# Nanobody variants against an ArsA HSP20-like domain protein

The target is an ArsA HSP20-like domain-containing protein from Acidianus, possibly just one domain of it.

Target sequence: MSYTAIDDPDVDIISTKKYLKVFVDLRGKDLQVDKLLLRADNLHIYIYDPISNMIIKIINLPEIVEPLSLTINQRNDTITLTVKKINY

Starting nanobody, numbered sequentially rather than by an antibody scheme: EVQLVESGGGLVQPGGSLRLSCVGSGRTLSDYWMGWYRQAPGQEPEFLARIDEYGSTVYADSVKGRFTISRDLAKSTVYLQMDYLKPEDTAVYYCNAVDIWTFEPAWGQGTQVTVSS

This is the structural model for those sequences.
Amino acid sequence: MSYTAIDDPDVDIISTKKYLKVFVDLRGKDLQVDKLLLRADNLHIYIYDPISNMIIKIINLPEIVEPLSLTINQRNDTITLTVKKINY
Amino acid sequence: EVQLVESGGGLVQPGGSLRLSCVGSGRTLSDYWMGWYRQAPGQEPEFLARIDEYGSTVYADSVKGRFTISRDLAKSTVYLQMDYLKPEDTAVYYCNAVDIWTFEPAWGQGTQVTVSS
């Protein structure tokens, strides 16, 4: 089974030497952004909406990351994430 | 697969309090996002509260300040303390667990809460 990464127009990823910065634009999605739960693994970020009880987004990361380094900022129906790369 | 059993529902007067319990069968709750939902007849399920694997909590605006989710990991139990109950809180209350690794949900069978004078 292969997984094909599809560009997501709501997501922008900026790569620095040590970090990935991920911007997620959820404006107009009828979501309560401050209620969302997020988790990372080495190559994905999962966004879960407890109101609908669904994973609403899986973000494929372009590089392997350290999941426990994930930091989250939620503001104005947007989410900014920072996560440390393992290989840089 | 986790199995969930709710208890603690019943009939209560407006302004009263009730504590619901949800026991998970044999599994540590630290691998789950645990939550409470309710559903009145003919309505969509409504999210109430969720506690993550680290114990951090999130509440629906409709119940914030009146409802408190908590857990006892040693007893594999999640609680919902409901204070200042109103007739509009009448519903079947469901415990929910979402496996944080697979995202597979599990649901209890529900417990009835009726708020009436």
């Amino acid at each position: 089974m292969s997984y094909t990464a599809i560009d997501d127009p709501d997501v922008d990823i900026i790569s620095t030497k040590k970090y990935l910065k991920v911007f997620v634009d959820l404006r107009g999605k009828d979501l309560q952004v401050d209620k969302l739960l997020l988790r990372a693994d080495n190559l994905h970020i999962y966004i879960y909406d407890p109101i609908s009880n669904m994973i609403i987004k899986i973000i494929n990361l372009p590089e392997i990351v350290e999941p426990l380094s994930l930091t989250i900022n939620q503001r104005n129906d947007t989410i900014t994430l920072t996560v440390k790369k393992i290989n840089y | 697969e986790v199995q969930l059993v709710e208890s603690g529902g019943g009939l209560v007067q407006p302004g009263g309090s009730l504590r619901l319990s949800c026991v998970g069968s044999g599994r540590t709750l630290s691998d789950y996002w645990m939550g409470w939902y309710r559903q009145a007849p003919g309505q969509e399920p409504e999210f109430l509260a969720r506690i993550d694997e680290y114990g951090s909590t999130v509440y629906a605006d409709s119940v914030k300040g009146r409802f408190t989710i908590s857990r006892d990991l040693a007893k594999s139990t999640v609680y919902l303390q409901m204070d200042y109950l109103k007739p509009e809180d009448t519903a079947v209350y469901y415990c929910n667990a979402v496996d944080i690794w697979t995202f597979e949900p599990a649901w209890g069978q529900g417990t009835q809460v009726t708020v009436s004078s």

All structures and binding outcomes here are computed predictions, not measurements.

## CDR2 beside target K35

With Y59D in place, the binder is predicted to outbind the starting design. This CDR2 position only grazes target K35, both as tyrosine and as aspartate. Elsewhere, binder Y37 gains a hydrogen bond to target N53, while binder R50 stops packing on target Y48. A negative charge near the lysine may help, though no new salt bridge appears. Y59D is carried forward.

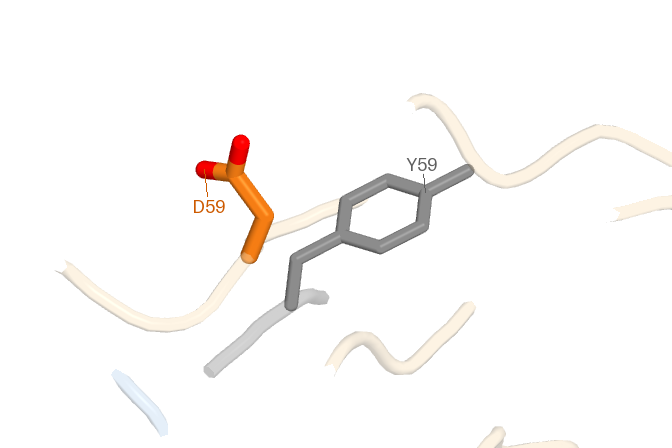
Y59D, with no target residue near enough to draw; close-ups show the old side chain in gray, the new in orange and target residues in blue. Throughout, dashed lines are the polar contacts of just the one model drawn; the text follows the consensus of the predictions, so the two can differ.

## CDR3 on the target's strands

Binding-wise, the F103S variant is predicted to be severely impaired relative to the best design so far. Binder F103 rests on target Y46 and I55, a hydrophobic strand surface. With serine, no reliable bound arrangement emerges, probably because a small polar group cannot cover that patch. F103 stays.

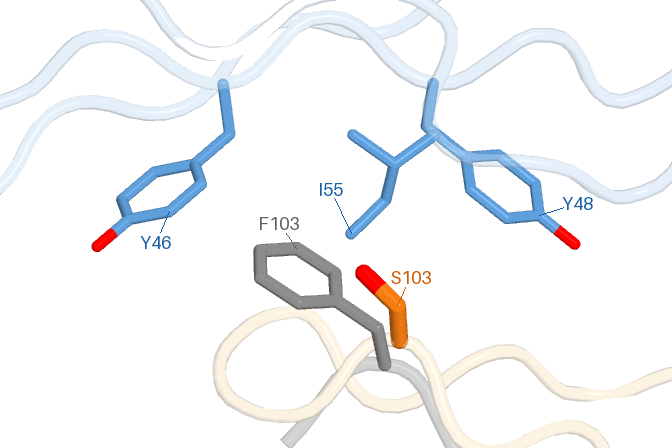
F103S laid onto the earlier design's pose, with target Y46, Y48 and I55.

For I100Q, the computed verdict is strongly destabilizing for binding. Binder I100 packs against target R39 and hydrogen-bonds to it through the backbone. Glutamine leaves the placement of the whole binder uncertain. Although arginine is charged, its stem is hydrocarbon, and a compact nonpolar neighbor may suit it better than a flexible amide. I100 stays.

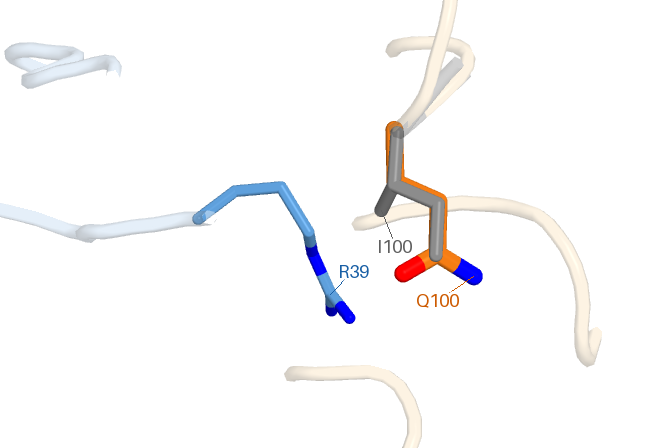
I100Q beside target R39.

V98I weakens predicted affinity for the target. Both side chains lie against target Y48. Binder R50 regains its packing on Y48 and binder D59 adds a backbone hydrogen bond to target K35, but the bond from binder Y37 to target N53 disappears. The extra carbon may nudge an already snug interface, so valine is retained.

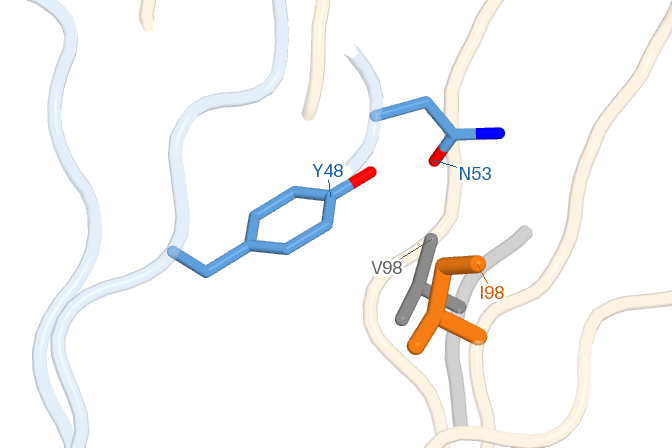
V98I with target Y48 and N53.

## CDR2 and CDR3 around target K35 and R39

Under E53D, the interface is expected to become stronger. Binder E53 in CDR2 only brushes target R39, and the shorter aspartate, with the same charge, has no consistent target contact. The contacts do not explain the gain. E53D joins Y59D in the best design so far.

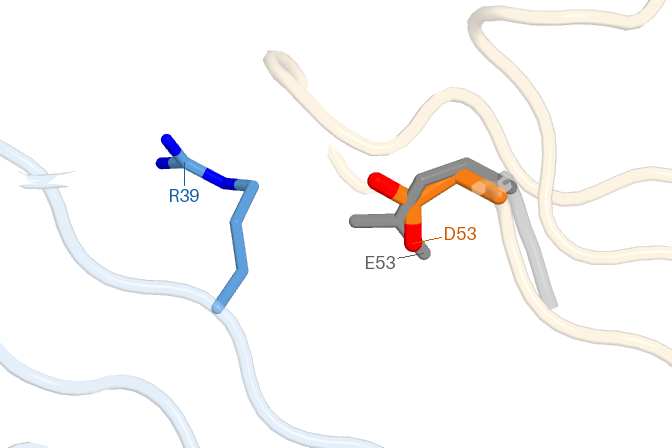
E53D near target R39.

The I100L variant is predicted to bind much less strongly. Leucine keeps both the packing and the backbone hydrogen bond with target R39. However, binder W33 leaves target L38, and binder R50 loses its bonds to the backbone of target K35 and L36, instead bonding to and packing on target Y48. Binder D59 gains a backbone bond to K35. Moving the side chain's branch point seems to disturb the wider fit, and I100 stays.

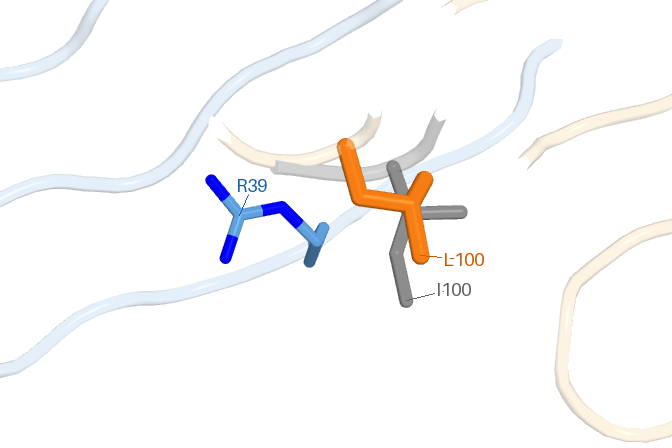
I100L beside target R39.

With V58A in place, the binder appears in the prediction to outbind the best design so far. Alanine in CDR2 still packs on target K35, and binder R50 gains a hydrogen bond to the backbone of target D34. The smaller side chain may let this short helical stretch settle closer to the arginine. V58A is kept.

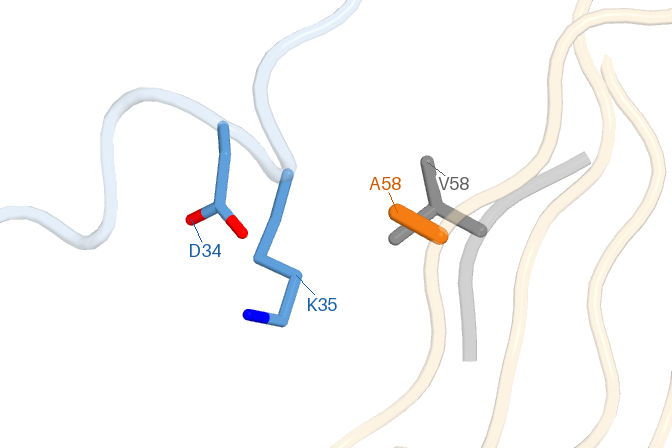
V58A with target D34 and K35.

Modelled binding is impaired in the I100T + F103Y variant. Threonine keeps the isoleucine's contacts with target R39 and adds a side-chain hydrogen bond, while tyrosine covers target Y46 and I55 as phenylalanine does. Binder N96 gains a bond to target N53, but binder D61 comes near the like-charged target D34. That repulsion or the added polarity may be costly. Neither mutation can be blamed individually, and both are dropped.

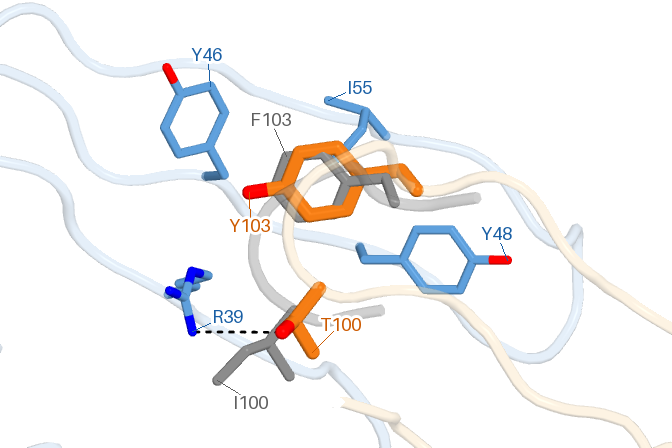
I100T + F103Y with target R39, Y46, Y48 and I55.

## CDR1 and CDR2 along target L37 to R39 and L70

W33F is computed to be destabilizing for binding. Binder W33 in CDR1 spans target L37, L38, R39 and Y48, whereas phenylalanine reaches only L37. Binder F103 picks up contact with Y48, evidently without making up the difference. The broad double ring of tryptophan seems necessary to cover these strands, and it stays.

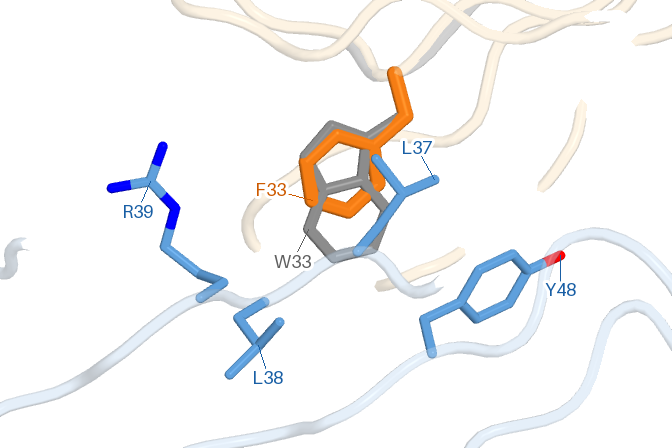
W33F with target L37, L38, R39 and Y48.

Y54D lowers the expected affinity for the target. Binder Y54 in CDR2 lightly touches target L68 and L70, and aspartate makes no lasting contact. It may be too short to reach this loop, and it also adds a negative charge beside binder D52 and D53. The mutation is set aside.

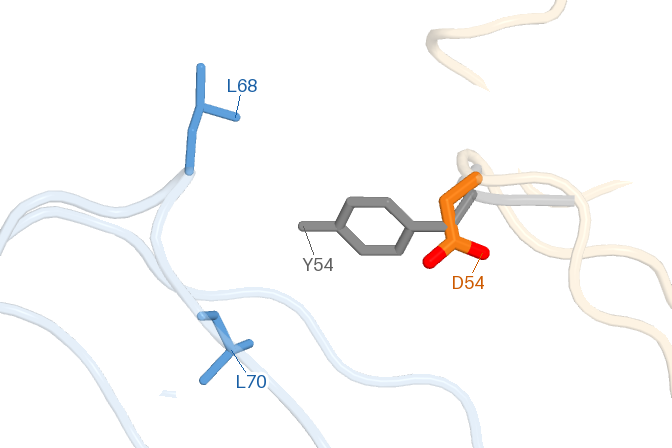
Y54D near target L68 and L70.

Under W33Y, the modelled interface becomes much weaker. Tyrosine packs on target L37 and Y48 and hydrogen-bonds to the backbone of L38, but gives up tryptophan's packing on L38 and R39. Binder D53 gains a salt bridge with R39 and binder F103 reaches Y48, while binder I100 loses its backbone bond to R39. As with phenylalanine, one ring appears insufficient, even with new polar contacts. W33 stays.

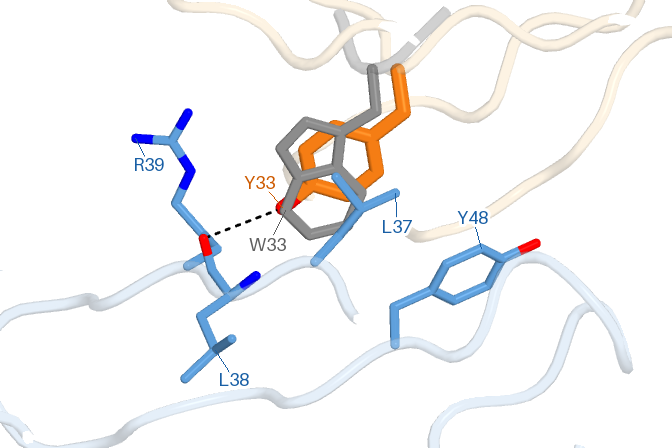
W33Y with target L37, L38, R39 and Y48.

The Y54R + W101Y variant is predicted to bind more strongly. Where binder Y54 only skims the target loop, arginine packs on L70 and hydrogen-bonds to its backbone. In CDR3, replacing W101 with tyrosine reduces packing on target R39 to a glancing touch. The new L70 contacts are a plausible source of the gain, but neither mutation is tested alone. Both are carried forward.

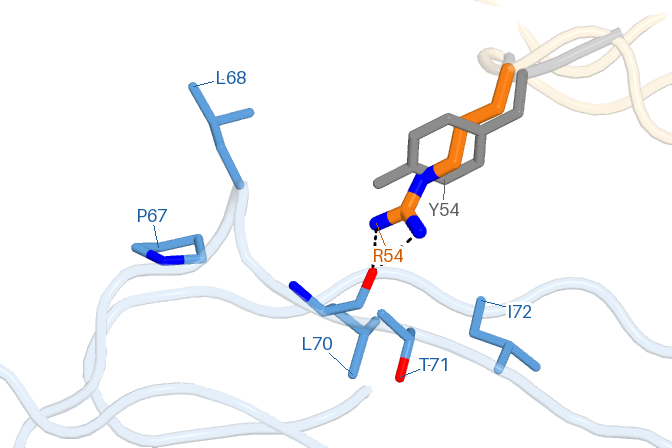
The Y54R mutation with target P67, L68, L70, T71 and I72.

With D52E in place, the binder is predicted to fall far short of the best design so far. Either acid at this CDR2 position makes only marginal contact with target L37, but binder R54 now loses its packing on target L70. The longer side chain may alter how the loop sits, though the contacts hardly account for so large a drop. D52 stays.

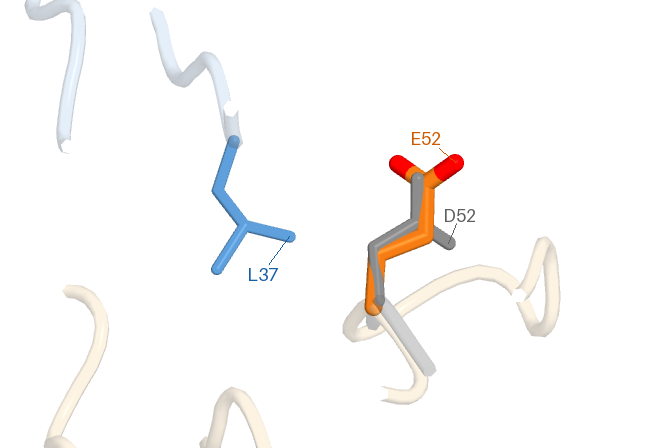
D52E near target L37.

Predicted binding is essentially unchanged in the R54K variant. Lysine keeps the hydrogen bond to the backbone of target L70 but loses the packing on that residue. Together with the aspartate result, this suggests that a long, positively charged hydrogen-bond donor suits the position, whichever one it is. With no clear gain, R54 is retained.

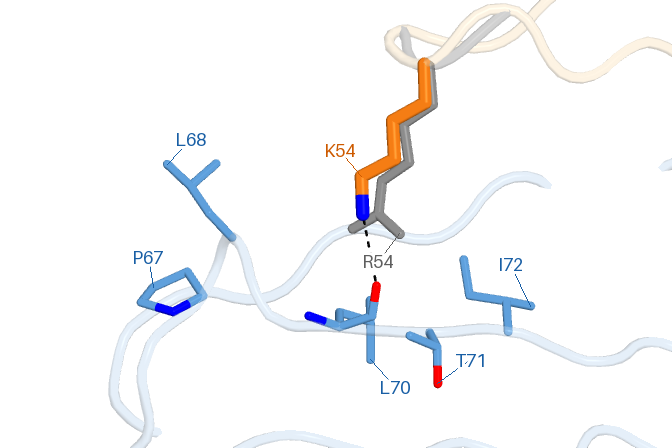
R54K with target P67, L68, L70, T71 and I72.

## The target's Y46 patch and D34 to L37 stretch

For F103W, the computed verdict is destabilizing for binding. Tryptophan sits on target Y46 and I55 just as phenylalanine does, yet binder R54 loses its packing on target L70. The larger ring may shift the binder slightly without gaining a partner. Given the serine result, this patch seems to suit a ring of moderate size, and F103 stays.

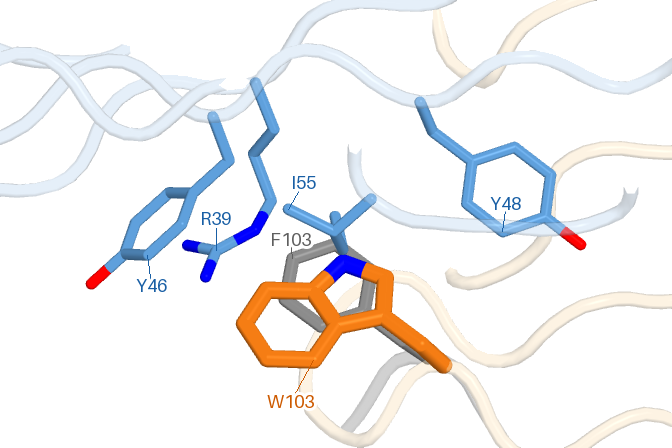
F103W with target R39, Y46, Y48 and I55.

R50E sharply weakens predicted affinity for the target. Binder R50 in CDR2 hydrogen-bonds to the backbone of target D34, K35 and L36 and packs on L37. Glutamate keeps only the L37 contact. The binder shifts, with its R54 no longer packing on target L70 and its A58 leaving target K35. Arginine can donate hydrogen bonds to several backbone carbonyls and glutamate cannot, which likely explains the loss. R50 stays.

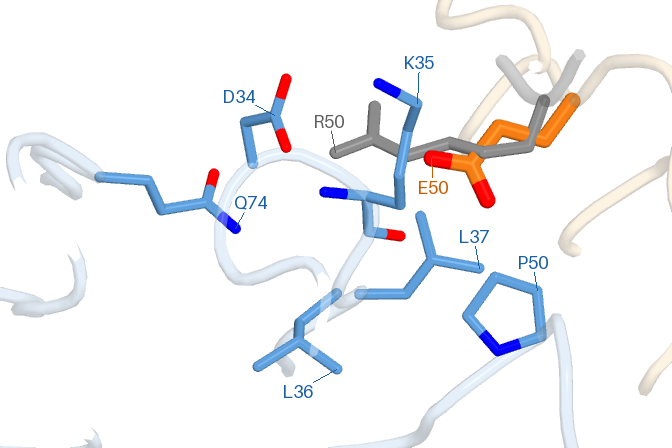
R50E with target D34, K35, L36, L37, P50 and Q74.

## What the predictions favor for this target

The best design overall carries E53D + Y54R + V58A + Y59D + W101Y. It is predicted to bind far better than the starting nanobody, with a confidently modelled interface.

Final sequence: EVQLVESGGGLVQPGGSLRLSCVGSGRTLSDYWMGWYRQAPGQEPEFLARIDDRGSTADADSVKGRFTISRDLAKSTVYLQMDYLKPEDTAVYYCNAVDIYTFEPAWGQGTQVTVSS

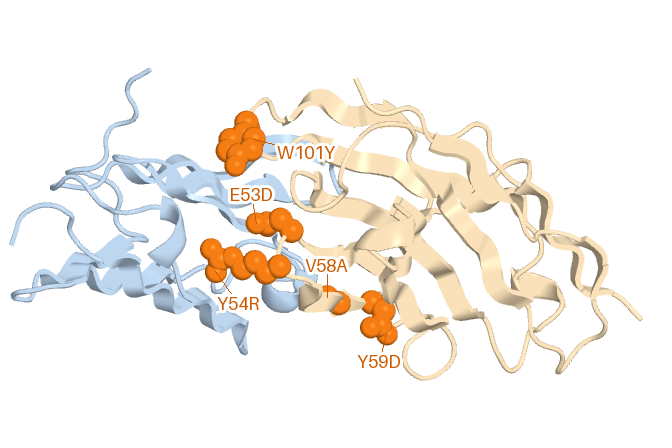
The final complex, with the target in pale blue, the binder in pale orange and side chains that differ from the start as orange spheres.

On the target's strands, the predictions favor closely fitted nonpolar side chains. Binder W33 spans target L37, L38, R39 and Y48, binder V98 meets Y48, binder I100 lies on R39, and binder F103 covers Y46 and I55. The binder's framework residues Y37 and F47, never varied here, add packing around target P50.

Around target D34 to L36, they favor arginine at binder position 50 to bond with the backbone, a small alanine at 58, and aspartate at 59. The unvaried binder D61 forms a salt bridge with target K35. Near the target's L70 loop, arginine or lysine suits binder position 54, and aspartate is preferred to glutamate at both 52 and 53.

The predictions argue against single rings at binder position 33, acids at 50 or 54, extra bulk at 98, and serine or tryptophan at 103. Even leucine is a poor substitute for isoleucine at 100, so similar chemistry is not enough where the shape differs.